Sequence edits to an antibody Fv against a Gemmobacter aquaticus metal transport protein

A methionine flanked by two prolines marks the binding site on the heavy metal transport/detoxification protein of Gemmobacter aquaticus. It lies in a loop, and two helices supply much of the remaining surface. All structures and binding effects described here are computed, and none is measured.

Target: MIRFNIPDMNCGHCRASIEAALTPMPGVNALRFDIDGRMIEVEGDAPAAEIIQVLDAIGFPAKVLG

Starting Fv: VH: QVQLQESGPGLVKPSETLSLTCSISGVSVNSDYWSWIRQSPGKGLEWIGYIFHSRFIKYNPSLKSRLTISVDTSKNQFSLKITSVTAADTAVYYCASIKYSGPTAFAYWGQGTPVTVSS VL: EIVLTQSPATLSVSPGGRASLSCRASQSIRNHLSWYQQKPGQAPRLVIYGASRRATDISPRFSGSRSGTDFNLTISRMQSGDFAVYFCQQRSSWPLTFGQGTKLEIK

Here is the predicted structure of the unmutated complex.
Amino acid sequence: MIRFNIPDMNCGHCRASIEAALTPMPGVNALRFDIDGRMIEVEGDAPAAEIIQVLDAIGFPAKVLG
Amino acid sequence: QVQLQESGPGLVKPSETLSLTCSISGVSVNSDYWSWIRQSPGKGLEWIGYIFHSRFIKYNPSLKSRLTISVDTSKNQFSLKITSVTAADTAVYYCASIKYSGPTAFAYWGQGTPVTVSS
Amino acid sequence: EIVLTQSPATLSVSPGGRASLSCRASQSIRNHLSWYQQKPGQAPRLVIYGASRRATDISPRFSGSRSGTDFNLTISRMQSGDFAVYFCQQRSSWPLTFGQGTKLEIK
């Protein structure tokens, strides 16, 4: 499980966009959202670098949280 | 309405390069996950790779060293190249997509294009 | 790589009957399993996604289920258009993989 900070994720429509972009990725098995904390958790074996690249492409720059 | 159509030569000589194009209408090539999938009697359905947003590419590791998937945004197309082909590359080739905002499965398919690798 | 094993390879069912097709995953894939129908000379057609959700315009005679790593596709009241080859496919891990298919034929 890997956590990502997504500063521009501030509402429910942001969640829908992020979910639609990440869910088709092989190795993204579950997503959990903390909108107030600007954070998502990704369960599975998808590489964090690939998740960041997809998020950046849809306008949600992200970085890994330890 | 999203429509996908494969095109390319149906016959390729061994050791040469297989080159296919998928033409897309109804949606931008930059919007969805675009995949190549092939089907042969020996290996059944085999996922080849995908491209998302013209820049995120992932290839099946069994084929990775021989594959290139690319996008031509001006023509709204994406393409597949497989180098150094052998008889094992003989298959029907499909382009297919997982819609950005829809079922997380291959909901859209081209009709398929048969490719034979033969001397 | 995740292997999907379909059984039986061929299933014979009378029209109006009920078919049950099996797909077993070599490891946990949660509900990330889709089913496709393929008729001769045609591309596969999405039938079920998310293990149990019907795709658009798919008859409620089709249902999918999951028990652990075992997945089933059930078709009730078989009609002539249901006789085809069925494939399962997983999206839980890279690379994406398909089962080898079950041919559903008239008994």

HC and LC denote the antibody's heavy and light chains, and residues without either label belong to the target. Numbering is sequential along each chain. Each mutant is compared with the parent sequence, the best design up to that point.

Mutant 1. HC Y33F, in CDR-H1, is inferior by the score. HC Tyr33 hydrogen-bonds to the Ala21 backbone and rests against Pro24 and Met25, whereas the mutant yields no reliable complex. Phenylalanine lacks only the hydroxyl, which suggests that this group helps position the antibody.

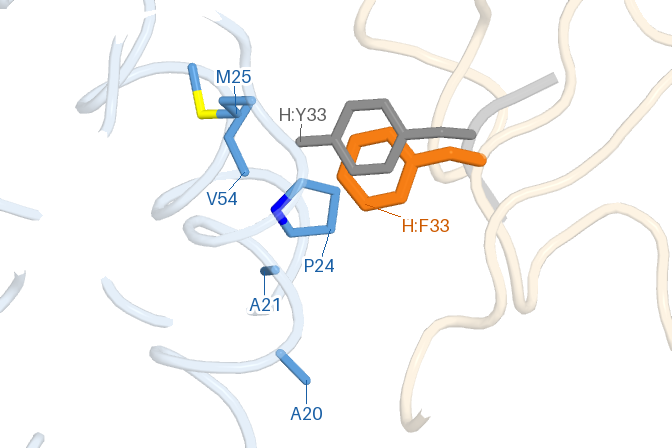
HC Y33F near target Ala21, Pro24 and Met25, with the old side chain gray, the new one orange and target residues blue. Dashes in these pictures mark polar contacts in a single prediction; only those that persist from model to model count as bonds in the text.

Mutant 2. HC G102I, in CDR-H3, is predicted to bind more tightly and becomes the parent sequence. Neither residue makes steady contact with the target. HC Pro103 replaces HC Thr104 against Thr23, HC Tyr100 leaves Ala21, and LC Arg91 gains hydrogen bonds to the backbone of Met25 and Val28. Replacing flexible glycine with a branched residue may help indirectly by reshaping the loop.

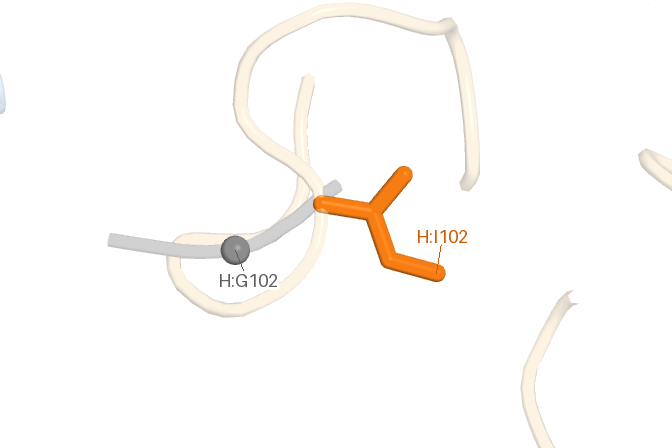
HC G102I, with the old binder laid onto the new pose and no target residue close enough to draw.

Mutant 3. HC I98A, also in CDR-H3, is far inferior by the score. The isoleucine lies against Pro24, and with alanine no dependable pose emerges. A methyl group is probably too small to cover the proline ring or support the loop.

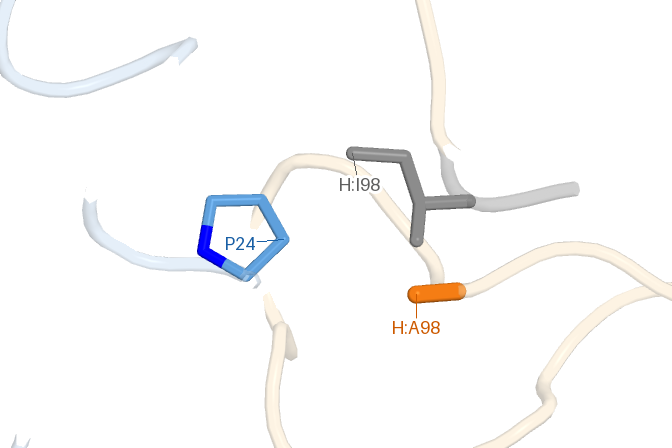
HC I98A beside target Pro24.

Mutant 4. Weaker binding is predicted for HC H53Y, in CDR-H2. HC His53 contacts Ile58, but the tyrosine mutant cannot be placed with confidence. The larger ring may fit poorly against this helix.

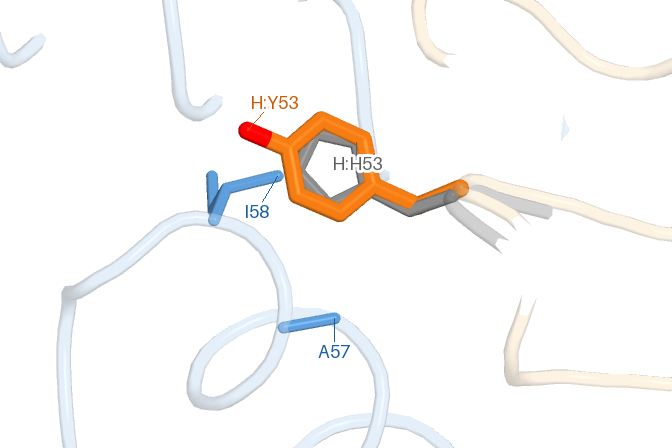
HC H53Y with target Ala57 and Ile58.

Mutant 5. HC F56Y, in CDR-H2, is predicted to bind much more tightly and is carried forward. The ring keeps its contacts with Glu50, Gln53 and Val54, and a hydrogen bond to Glu50 appears. A hydroxyl donor beside a carboxylate plausibly explains the gain. Elsewhere, LC Trp94 meets Glu50, and LC Arg30 trades its Glu43 salt bridge for contact with Asn29. HC Tyr50 withdraws from Pro26, and LC Arg91 loses its bond to Met25.

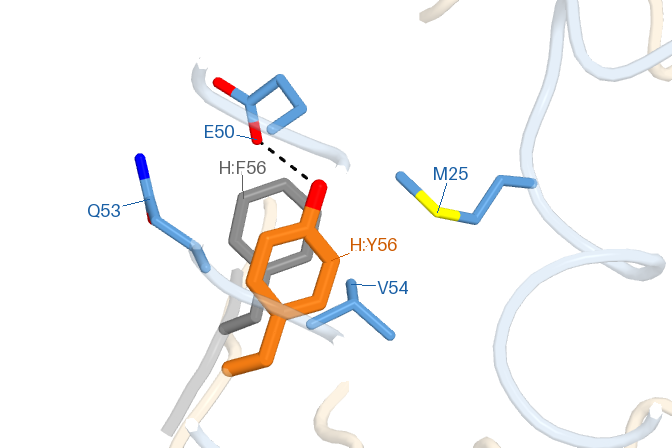
HC F56Y with target Met25, Glu50, Gln53 and Val54.

Mutant 6. LC S92Y, in CDR-L3, scores about level with the parent sequence, which is retained. Both residues form a backbone-to-backbone hydrogen bond with Gly27, an interaction that needs no particular side chain. Tyrosine also contacts and hydrogen-bonds to Asp45, without evident benefit.

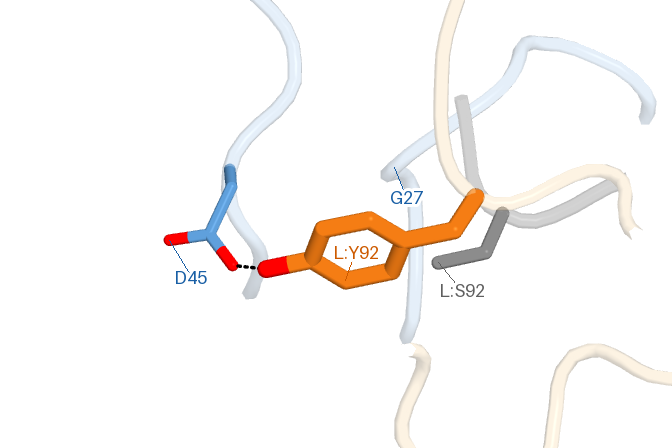
LC S92Y with target Gly27 and Asp45.

Mutant 7. HC Y33N is predicted to bind more weakly. Asparagine still touches Pro24 but loses both the packing and the backbone hydrogen bond at Ala21, and several LC contacts rearrange. Although polar, it is probably too short to stand in for tyrosine.

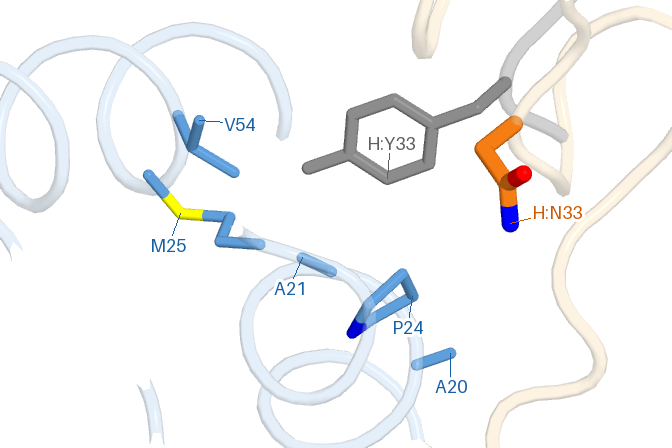
HC Y33N near target Ala20, Ala21 and Pro24.

Mutant 8. With HC Y50R, in CDR-H2, predicted binding falls sharply. HC Tyr50 only grazes Pro26, yet the arginine mutant has no reliable pose. So small a contact does not account for the loss. The ring may support neighboring antibody residues, or a charge may be poorly tolerated near the proline.

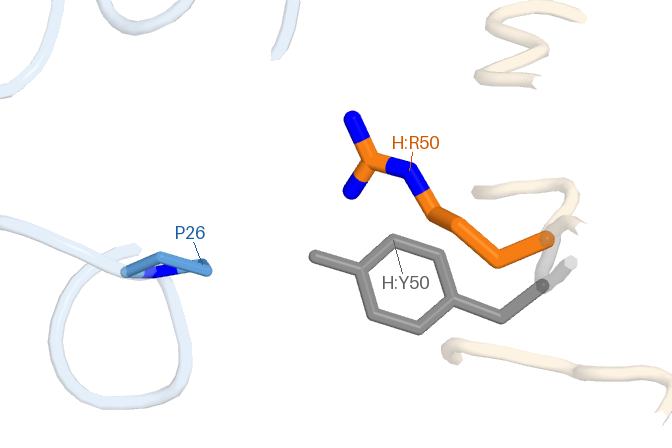
HC Y50R beside target Pro26.

Mutant 9. HC Y33L is far inferior by the score. Tyrosine engages Ala21 and Pro24, while leucine gives no trustworthy complex. Leucine has neither a flat ring nor a side-chain donor, so hydrophobic bulk alone appears insufficient.

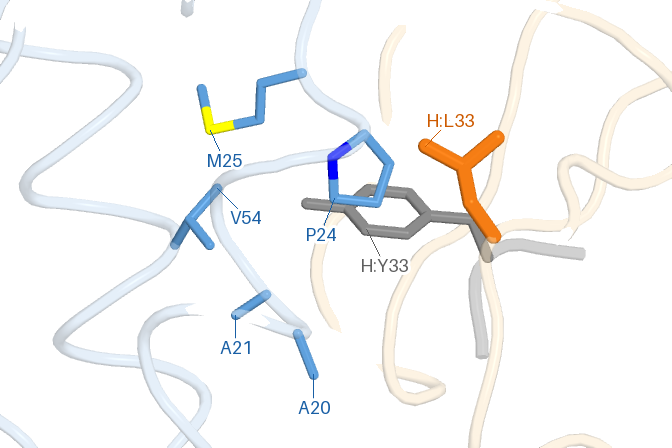
HC Y33L near target Ala21, Pro24 and Met25.

Mutant 10. LC R91N, in CDR-L3, is superior by the score and becomes the parent sequence. Arginine hydrogen-bonds to the Thr23 backbone, and asparagine bonds to that of Pro24 instead. A compact, neutral amide may satisfy the main chain here with less cost in desolvation and flexibility than a long, charged side chain.

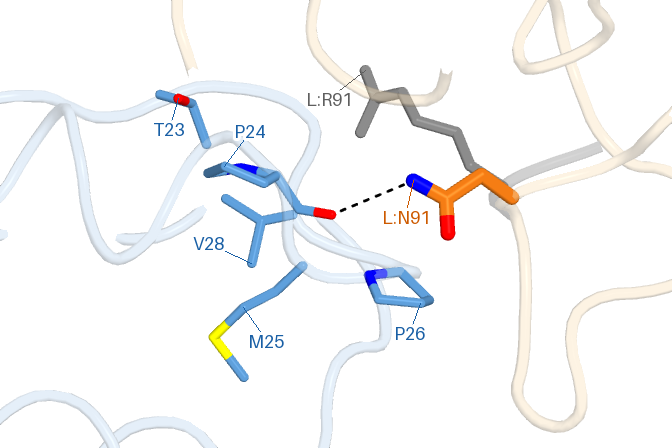
LC R91N with target Thr23, Pro24 and the adjoining loop.

Mutant 11. LC H32Y, in CDR-L1, leaves predicted binding essentially unchanged and is not kept. Histidine only brushes Val28 and Asn29, whereas tyrosine lies against Asn29 and hydrogen-bonds to it. The new bond may merely replace one to water.

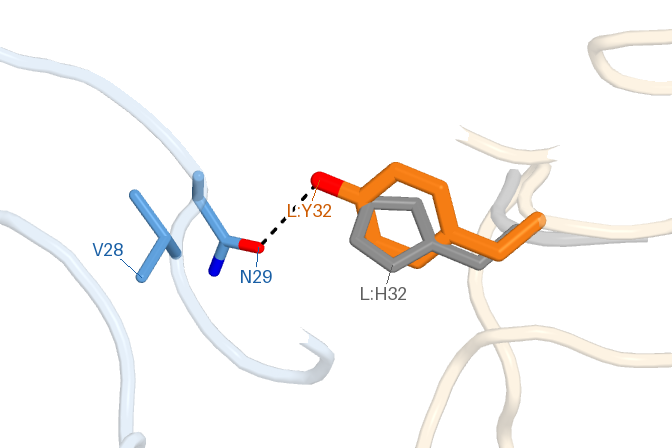
LC H32Y with target Val28 and Asn29.

Mutant 12. LC R30E, also in CDR-L1, is comparable by the score, so the parent sequence stands. Arginine rests on Asn29. Glutamate hardly reaches it, while LC His32 gains a hydrogen bond there. Tolerance of a charge reversal suggests that this position contributes little.

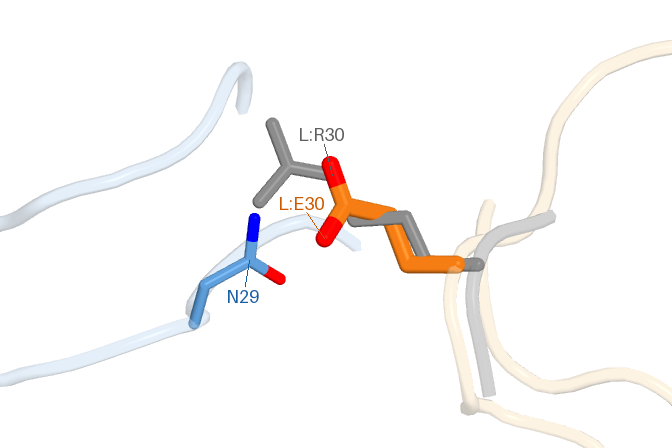
LC R30E beside target Asn29.

Mutant 13. HC D32Q, in CDR-H1, makes little difference to predicted binding and is set aside. Neither side chain holds a steady target contact. HC His53 gains a hydrogen bond to the Ala57 backbone and HC Pro103 meets Pro24, but these shifts bring no net advantage.

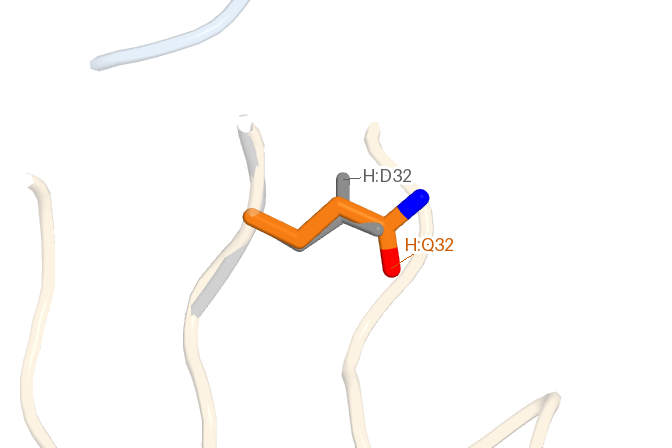
HC D32Q, with no target residue close enough to draw.

Mutant 14. For LC S93E, in CDR-L3, the score is about the same, and serine stays. Both residues merely skim Pro26, so the added carboxylate presumably remains in solvent.

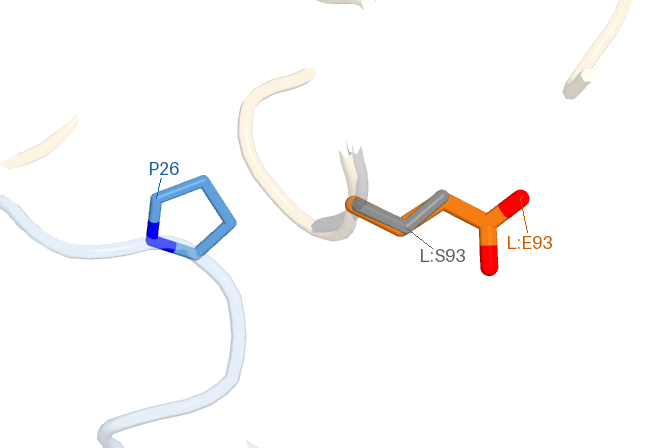
LC S93E beside target Pro26.

Mutant 15. HC R55K, in CDR-H2, is predicted to bind about as tightly as the parent sequence and is not adopted. Lysine keeps the contact with Ala57 but loses the salt bridge to Asp56, and HC Lys58 no longer packs against Glu50. The Asp56 ion pair thus appears dispensable, as solvent-exposed pairs often are.

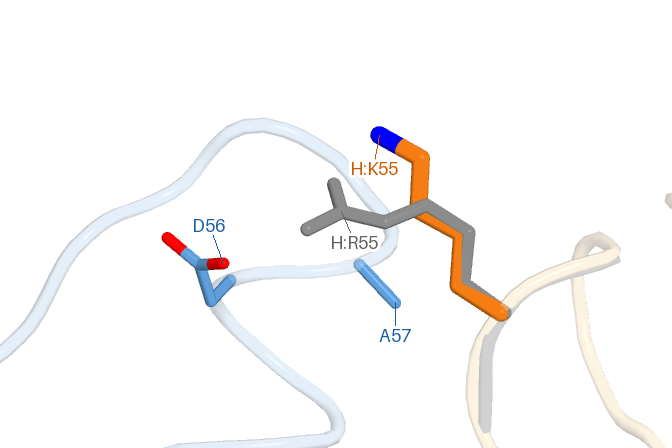
HC R55K with target Asp56 and Ala57.

Mutant 16. LC W94V, in CDR-L3, is predicted to bind much more weakly. The indole spans Met25, Pro26 and Glu50, linking the loop to a helix, while valine retains only a marginal contact with Pro26. New contacts from HC Tyr50, LC Arg30 and LC Asn91 do not compensate. The broad ring surface is the likely requirement.

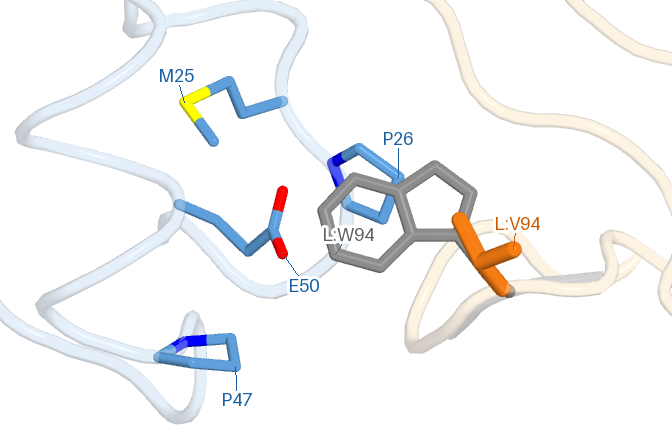
LC W94V with target Met25, Pro26, Pro47 and Glu50.

Mutant 17. HC Y33H is markedly inferior by the score. Histidine preserves the Ala21 hydrogen bond and the Pro24 contact, and it adds a bond to the Ala20 backbone and packing on Ala21. These local contacts do not explain the result. However, LC Trp94 loses Met25 and Glu50, so the shorter ring may reach its partners by shifting the interface unfavorably.

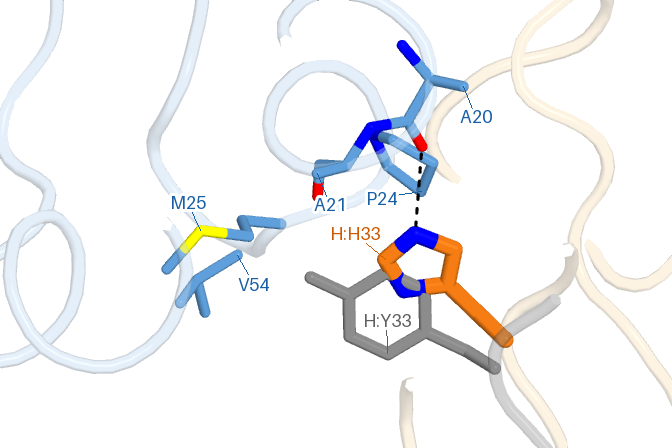
HC Y33H with target Ala20, Ala21, Pro24 and Met25.

The best design is mutant 10, which combines HC G102I, HC F56Y and LC R91N. It has a confidently modelled interface and is predicted to bind much more tightly than the starting Fv.

Final Fv: VH: QVQLQESGPGLVKPSETLSLTCSISGVSVNSDYWSWIRQSPGKGLEWIGYIFHSRYIKYNPSLKSRLTISVDTSKNQFSLKITSVTAADTAVYYCASIKYSIPTAFAYWGQGTPVTVSS VL: EIVLTQSPATLSVSPGGRASLSCRASQSIRNHLSWYQQKPGQAPRLVIYGASRRATDISPRFSGSRSGTDFNLTISRMQSGDFAVYFCQQNSSWPLTFGQGTKLEIK

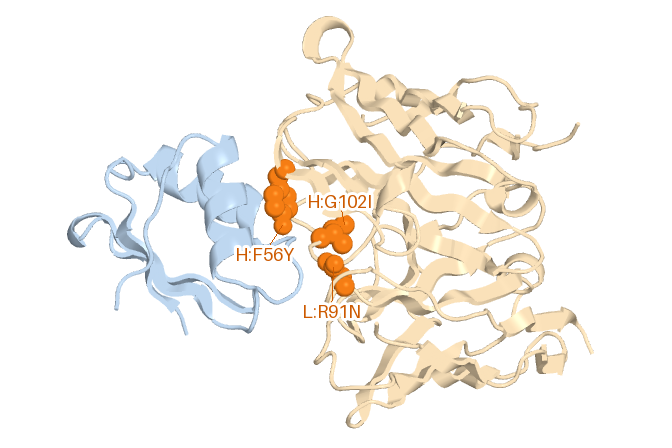
The final complex, with the target pale blue, the binder pale orange and side chains that differ from the start as orange spheres.

For this target, the predictions favor aromatic rings over the helices and the proline-rich loop, combined with well-placed neutral donors. HC Tyr33 bonds to the Ala21 backbone and covers Pro24, HC Tyr56 pairs with Glu50 while lying on Gln53 and Val54, and LC Trp94 spans Met25, Pro26 and Glu50. A short amide at LC 91 suits the Pro24 backbone. Isoleucine is preferred to alanine at HC 98 and, probably for loop shape, to glycine at HC 102. HC Phe52 and HC Lys58 also contact the helices, although no edit tests them.

The predictions disfavor every tested replacement of HC Tyr33, smaller side chains at HC 98 and LC 94, tyrosine at HC 53 and arginine at HC 50. Adding polar contacts at Asn29 or Asp45 brings no computed gain, and neither does keeping the salt bridge to Asp56.